The target is a bacterial putative pre-16S rRNA nuclease.

Target sequence: MSGDEARPPRALGIDYGRARLGLAVTDGLGIAAHPIGTLPNRGREPLLEAIEREVREREIEHIVLGLPLNMDGSKGPMAREVERFARALRRRLELPVELWDERLSSHEVESRLAERGVSWRRRKKRVDAAAAALILGEWLAAWGGARASDRSPRSGRPEGG

Starting minibinder sequence: QSEESEKAEEIALGILSEFSKLLGYLAELAEKSNNKELIEKSLEFIEAIKPLLDYVIDNVKDPELYKEFQAIKSQVVSYKSFFSRLAAQ

The predicted pose of the binder on its target:
């Protein structure tokens, strides 16, 4: 590949939870995100050590951390905890840590399940890693779309609706 | 009835997950080789599995399995986009 192609950085996706974190990674070409497992959350320092190992072993260049905002865009206690964790990661790893708004993908899943009359609850380790893969996959899609359409970034909203 | 359906869905999840991993391997081979037939066969493979994946997503009742199938769909869509780009070159 020439030096000017727009390949996304090698990225680690994180679904942060108080009991465990779900992890996903982009593949070698930056095409898709795959779950790689979970980490138990036993406190800030053990988490930072474990993530540092993953970052080193996989040569990660970028971290995408899900941000669980309330549906109205406000920050609840979990979102504030995630923001504190992001700051700790940035200091420890000296890598970009991008917070990724989870509302769009979470809302779509919840809406479709509600249409079927199914209650949603999170309890499986595989689901945590799948969540990380969805977050990272959305980031990859937006990364590609932003570069393909980015000649003059649009900051505004639609004029009339 | 629903327990048998969920067991079948978990087996399908395992199989579709392996298909997605295979697509990753094929993408690396296609990038390295620039083999047009490999690219075309990879796209054919994606089109073959897509209706099954869509059917399972539309019918799965377990919300945790639904989320796992959505993750696989995201992966497959990304690989389709990649191979389509290569095929257009």
């Amino acid at each position: 590949m020439s030096g000017d192609e727009a390949r996304p950085p090698r990225a680690l996706g994180i679904d942060y939870g108080r009991a465990r974190l779900g992890l996903a990674v982009t593949d070698g070409l930056g095409i898709a995100a795959h779950p790689i497992g979970t980490l138990p959350n036993r406190g800030r320092e053990p988490l930072l050590e474990a993530i540092e190992r993953e970052v080193r072993e996989r040569e990660i260049e970028h971290i995408v951390l899900g941000l669980p905002l309330n549906m109205d865009g406000s920050k609840g206690p979990m979102a504030r905890e995630v923001e504190r964790f992001a700051r700790a990661l940035r200091r420890r790893l000296e890598l970009p840590v991008e917070l990724w708004d989870e509302r769009l993908s979470s809302h779509e899943v919840e809406s479709r399940l509600a249409e079927r009359g199914v209650s949603w609850r999170r309890r499986k380790k595989r689901v945590d890693a799948a969540a990380a893969a969805l977050i990272l996959g959305e980031w990859l899609a937006a990364w590609g779309g932003a570069r393909a359409s980015d000649r003059s970034p649009r900051s505004g909203r639609p004029e009339g609706g | 009835q629903s327990e048998e359906s969920e067991k079948a869905e978990e087996i399908a999840l395992g199989i579709l997950s392996e298909f997605s991993k295979l697509l990753g391997y094929l993408a690396e081979l296609a990038e390295k080789s620039n083999n047009k037939e490999l690219i075309e066969k990879s796209l054919e493979f994606i089109e073959a599995i897509k209706p099954l994946l869509d059917y399972v997503i539309d019918n799965v009742k377990d919300p945790e399995l639904y989320k796992e199938f959505q993750a696989i769909k995201s992966q497959v869509v990304s690989y389709k986009s990649f191979f389509s780009r290569l095929a257009a070159q």

All structures and binding effects described here come from computation, not from measurement.

The first candidate is E64G, in the binder's third helix, where the glutamate lies against the target's K124 and V127 and forms a salt bridge with that lysine. Following E64G, the binder is predicted to bind more strongly, and this becomes the baseline. Glycine only grazes V127, and binder Y66 loses contact with target R112. Lost contacts don't explain a gain, though an exposed salt bridge may be worth less than it looks.

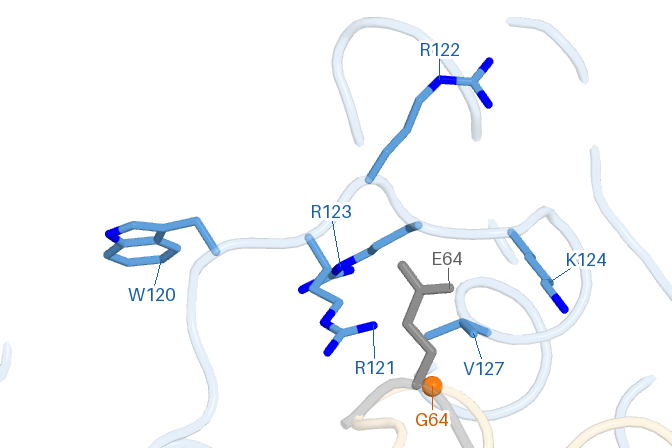
E64G near target K124 and V127, with the old side chain in gray, the new one in orange and target residues in blue. These views use one predicted model apiece and draw its polar contacts as dashes; a bond that most other predictions lack is treated as absent in the text.

Q75F replaces a third-helix glutamine that rests against target A32 and H34 and hydrogen-bonds to the backbone of A33. For this variant, the modelled interface binds far worse, so the glutamine stays. Phenylalanine touches the same residues, and binder Y66 regains target R112, but the ring cannot make the hydrogen bond. It probably covers a polar backbone group without giving it a partner.

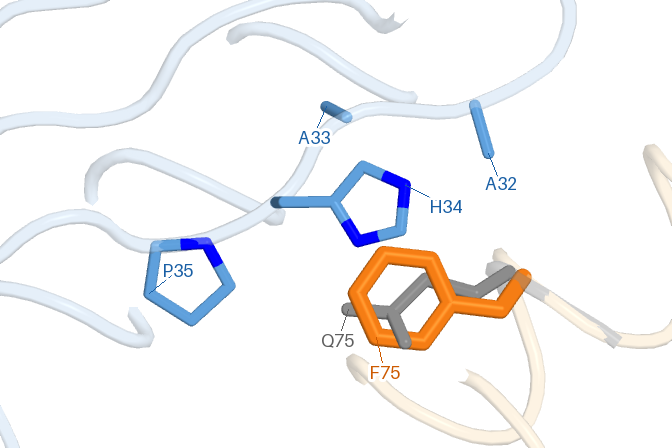
Q75F beside target A32, A33, H34 and P35.

K67L/Q70K changes neighboring turns of the third helix. Both original residues touch target L134, and binder K67 also sits near the like charge of target R123. With the pair present, predicted binding appears enhanced, and both mutations join the baseline.

The new leucine meets target A131 and L134, while the new lysine keeps the L134 contact and forms a salt bridge with target E108. Plausibly, a nonpolar patch gets a better-matched partner and the positive charge moves somewhere more welcoming. The two arrive together, so neither can take the credit alone.

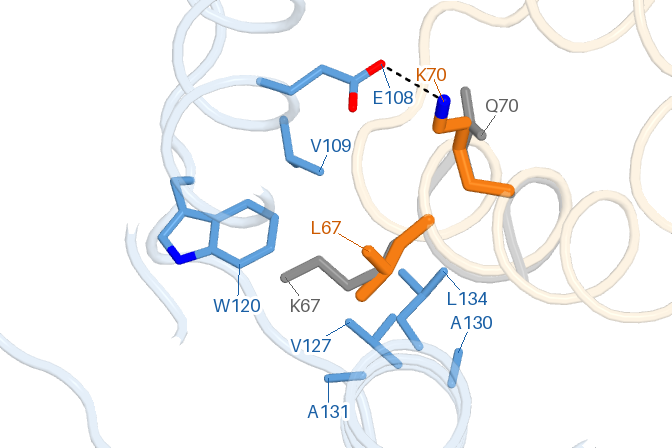
K67L/Q70K with target residues including E108, A131 and L134.

N34G alters a binder loop residue that has no lasting contact with the target. After this mutation, the binder is expected to bind about as strongly as before, and it is not kept. Glycine also stays clear of the target. Binder P63 picks up a contact with target W120, to no evident benefit.

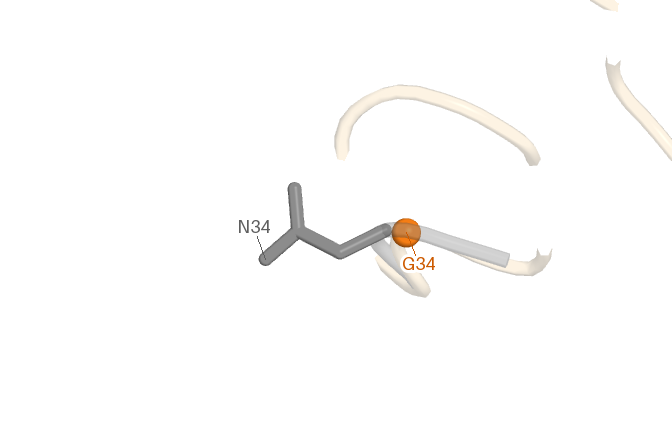
N34G, with no target residue near enough to show.

In the first helix, E31H replaces a glutamate that forms a salt bridge with target R7 and leans on L29. For the E31H variant, the computed interface binds much the same, and the baseline stands. Histidine keeps the L29 contact but gives up the salt bridge, which suggests that this charge pair contributes little.

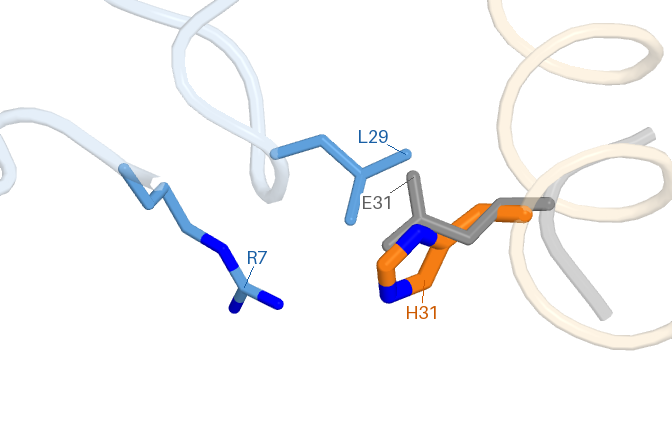
E31H next to target R7 and L29.

K80Q removes a positive charge from the third helix, at a position without a stable target contact. In its presence, predicted binding appears unaffected, so the lysine remains. Glutamine finds no partner either, which likely explains the indifference.

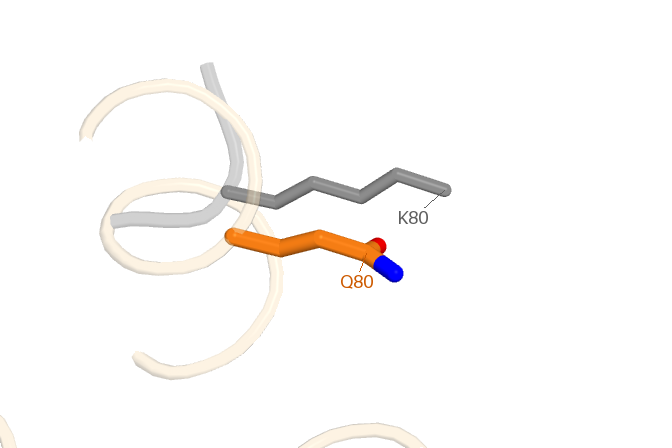
K80Q, with no target residue within drawing distance.

E28P puts proline into the first helix, where the glutamate touches target L29. Following E28P, the binder is predicted to hold the target about as well as before, and the mutation is left behind. Proline still touches L29, although binder E31 no longer does. Proline usually strains a helix, but any such cost does not show in this comparison.

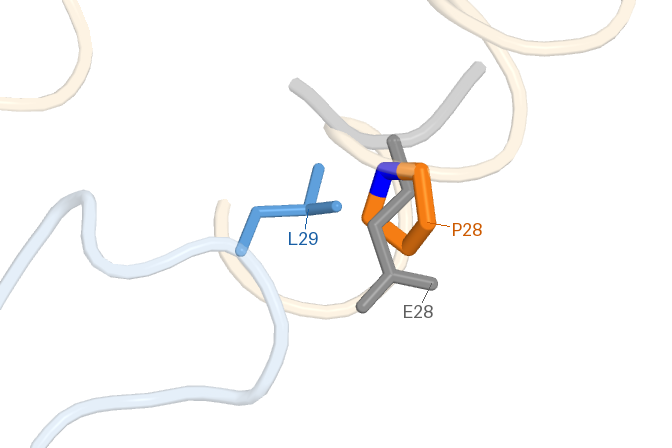
E28P alongside target L29.

S20D/L67H changes a first-helix serine that just brushes target H34, together with the leucine lying against target A131 and L134. For this variant, the modelled interface binds far worse, and both mutations are dropped.

The aspartate gains a hydrogen bond to H34, but the histidine contacts target V109 in place of the leucine's partners. Binder E68 and A71 both lose target A130. A more polar residue may unseat this stretch of helix from its nonpolar patch, though the aspartate could share the blame.

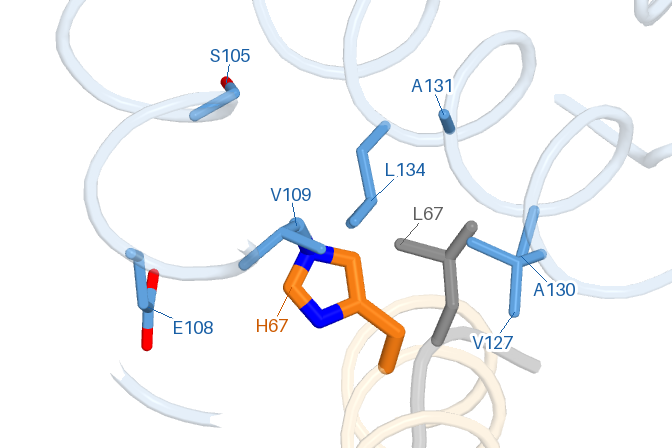
L67H among target residues including V109, A130, A131 and L134.

Farther along the third helix, S78L replaces a small polar residue that touches target I31 and A32. In the presence of S78L, computed binding appears enhanced, and the mutation enters the baseline. Leucine keeps those contacts and reaches G137, L140 and A141 on a target helix, while binder F82 loses target L29. The likely gain comes from filling a hydrophobic space that serine leaves open.

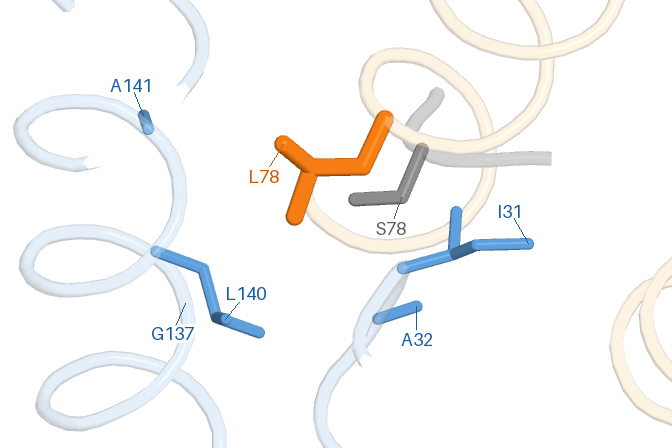
S78L with target I31, A32, G137, L140 and A141.

E10W changes a first-helix glutamate that, in the current baseline, forms salt bridges with target K124 and R126. Following E10W, the binder is predicted to bind more weakly, so the glutamate stays. Tryptophan lies against R126, and binder P63 gains target W120, but the salt bridges are gone. This basic patch seems to prefer an opposite charge to a large ring.

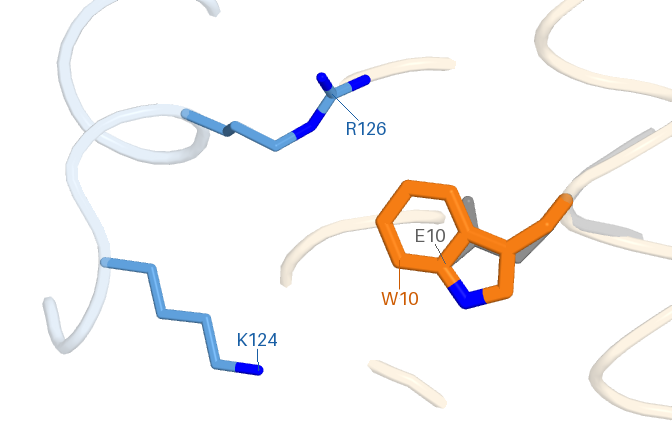
E10W near target K124 and R126.

A27Y/L78W enlarges two binder residues. The first-helix alanine only skims target L29 and I31, while the leucine sits among target I31, A32, G137, L140 and A141. For this variant, the interface is predicted to bind far worse, and the baseline is unchanged. The binder cannot be placed reliably on the target, so there are no new contacts to interpret. Crowding by either aromatic side chain is a reasonable guess.

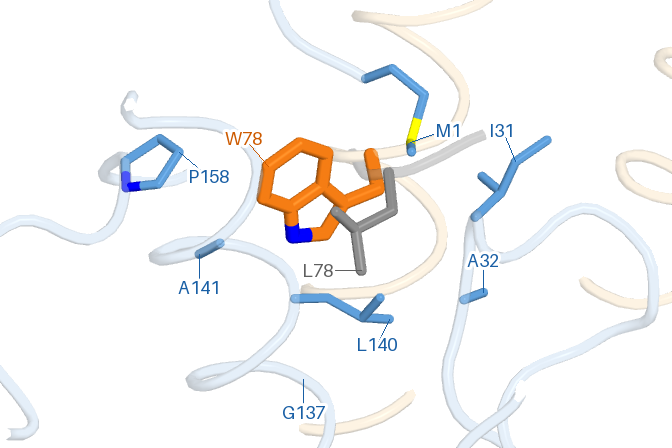
L78W with target residues including I31, A32, L140 and A141.

Q89E adds a negative charge at the binder's C-terminal residue, which makes no consistent contact with the target. With Q89E present, modelled binding appears unaffected, and it is not carried forward. The glutamate is just as unengaged, so its charge probably has little to act on.

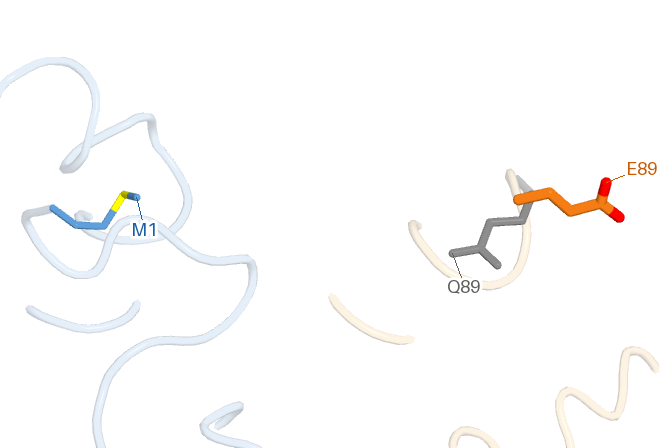
Q89E and target M1.

A71V adds a little bulk in the middle of the third helix, where alanine touches target A130. Following A71V, the binder is expected to bind about as strongly as before, and the baseline keeps alanine.

Valine reaches target A133 and L134 as well as A130. Elsewhere, binder I57 gains a backbone hydrogen bond to target R116, and binder P63 meets target W120. However, binder E10 loses its salt bridge to target R126, and binder E68 and Q75 lose target A130 and H34, respectively. The gains and losses may simply cancel.

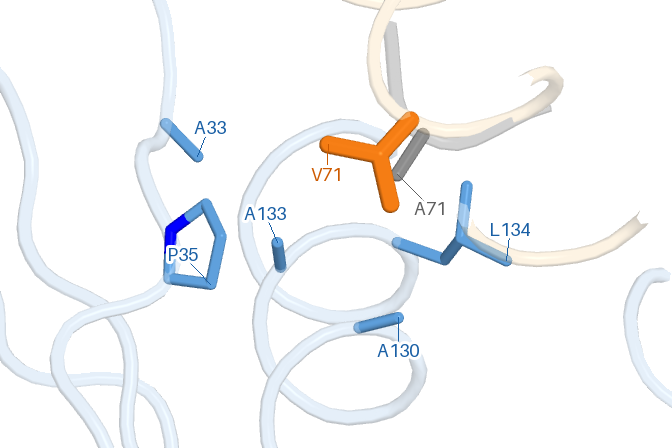
A71V facing target A33, P35, A130, A133 and L134.

E28V/A71F replaces the binder glutamate next to target L29 and the same alanine next to target A130. For this pair, the computed interface binds far worse, and neither mutation is kept. Valine preserves the L29 contact, and phenylalanine spreads across target A33, P35, A133 and L134. Meanwhile, binder E68, K70 and Q75 no longer lie against target R126, L134 and H34, respectively.

Since position 28 tolerates even proline, the ring is the likelier culprit, perhaps wedging its neighbors away from the target. It is not tried alone, so this remains an inference.

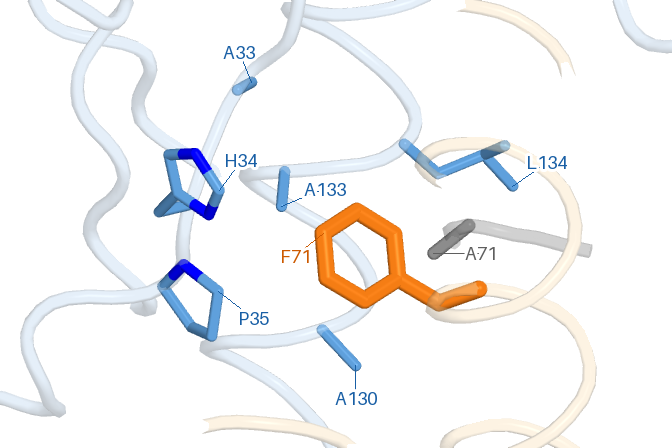
A71F amid target A33, H34, P35, A130, A133 and L134.

E31D/F82V shortens two binder side chains. The glutamate pairs with target R7 and touches L29, and the phenylalanine, late in the third helix, rests on target I31. In the presence of both mutations, predicted binding appears greatly diminished, and they are discarded.

The new residues keep the same partners, salt bridge included, so the contacts don't explain the drop. Given that position 31 tolerates histidine, suspicion leans toward valine burying less of I31 than the ring does.

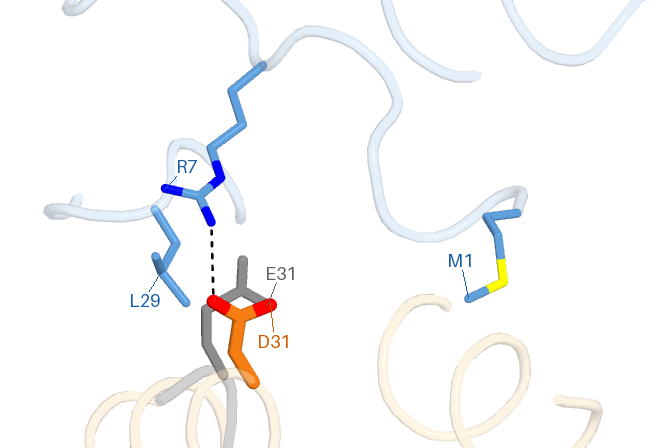
E31D with target M1, R7 and L29.

A71V/L78A enlarges the alanine beside target A130 and trims the leucine that spans from target I31 and A32 to G137, L140 and A141. Following these mutations, the binder is predicted to bind about as strongly as before, and the baseline holds.

Valine again adds target A133 and L134, while the new alanine keeps only I31 and A32. Binder P63 gains target W120, binder E68 loses target A130, and binder Q75 and Y79 sit less closely against target H34. Valine may make up for the missing leucine here, or a small nonpolar residue may be adequate at position 78.

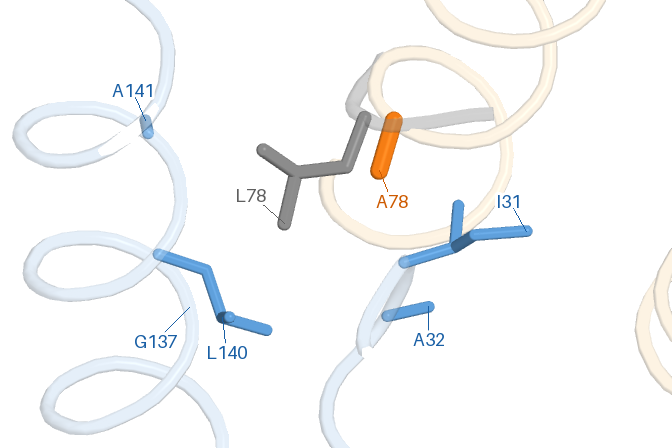
L78A beside target I31, A32, G137, L140 and A141.

L78D swaps that same leucine, nestled between target I31 and the helix carrying L140, for an acid. For the L78D variant, the modelled interface binds worse, so leucine stays. Aspartate touches only target I31 and A32. Alanine has the same short reach without a loss, albeit alongside A71V, so the cost may come partly from placing a charge in hydrophobic surroundings.

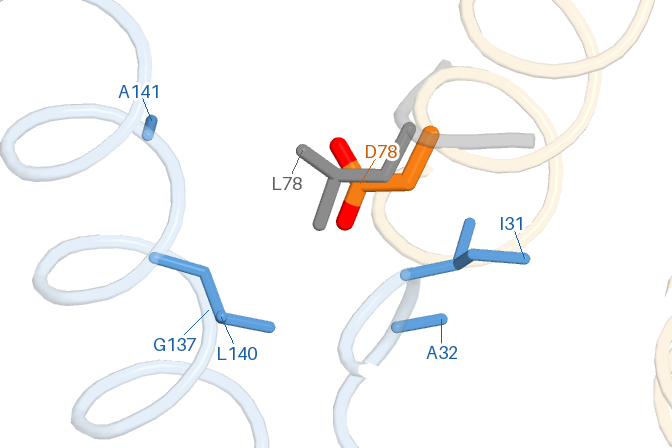
L78D among target I31, A32, G137, L140 and A141.

E31H comes up again, now on the baseline containing S78L, where the glutamate still pairs with target R7 and touches L29. In its presence, computed binding appears unaffected, and it is not adopted. Histidine once more keeps only L29, supporting the idea that the R7 salt bridge is dispensable.

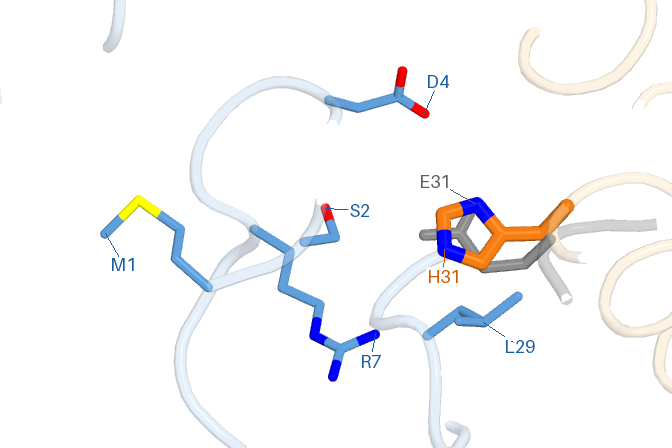
E31H near target residues including D4, R7 and L29.

The best design overall carries E64G/K67L/Q70K/S78L. It is predicted to bind far better than the starting design, and its interface is modelled with confidence.

Final sequence: QSEESEKAEEIALGILSEFSKLLGYLAELAEKSNNKELIEKSLEFIEAIKPLLDYVIDNVKDPGLYLEFKAIKSQVVLYKSFFSRLAAQ

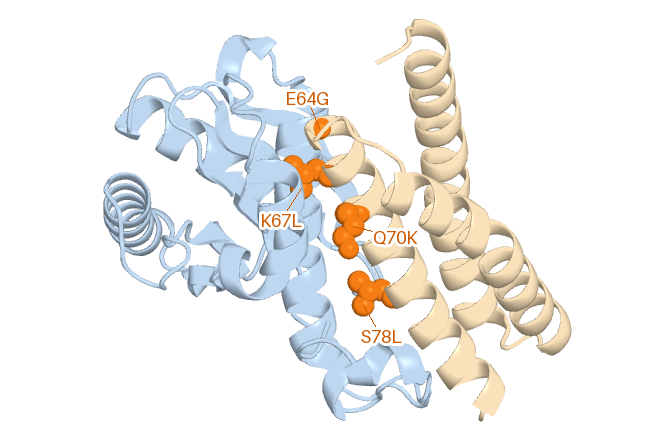
The whole final complex, with the target in pale blue, the binder in pale orange and the side chains that differ from the start as orange spheres.

The predictions favor a binder whose third helix lays nonpolar side chains of the right size along this target. Binder L67 meets target V127 and L134, with K70 beside it against target V109 and L134, although that lysine's salt bridge to E108 is absent from the final model. Binder L78 spans from target I31 and A32 to the helix bearing L140, and binder F82 covers I31. Binder P63, Y66, E68 and Y79 also line the interface, but no candidate tests them.

A few polar contacts look worth preserving: a glutamine at binder position 75 to hydrogen-bond with the backbone of target A33, and an acid at position 10 for target K124 and R126. Other salt bridges appear optional, since position 31 accepts histidine and position 64 does better with glycine than with glutamate. The mutations at binder positions 34, 80 and 89, off the interface, make little predicted difference.

The predictions disfavor aromatic replacements at binder positions 10 and 75, and an acid at 78. With less certainty, because each comes paired with another mutation, they also argue against histidine at 67, large rings at 27, 71 or 78, and shrinking F82. On this target, a side chain's fit and chemistry appear to matter more than how many residues it touches.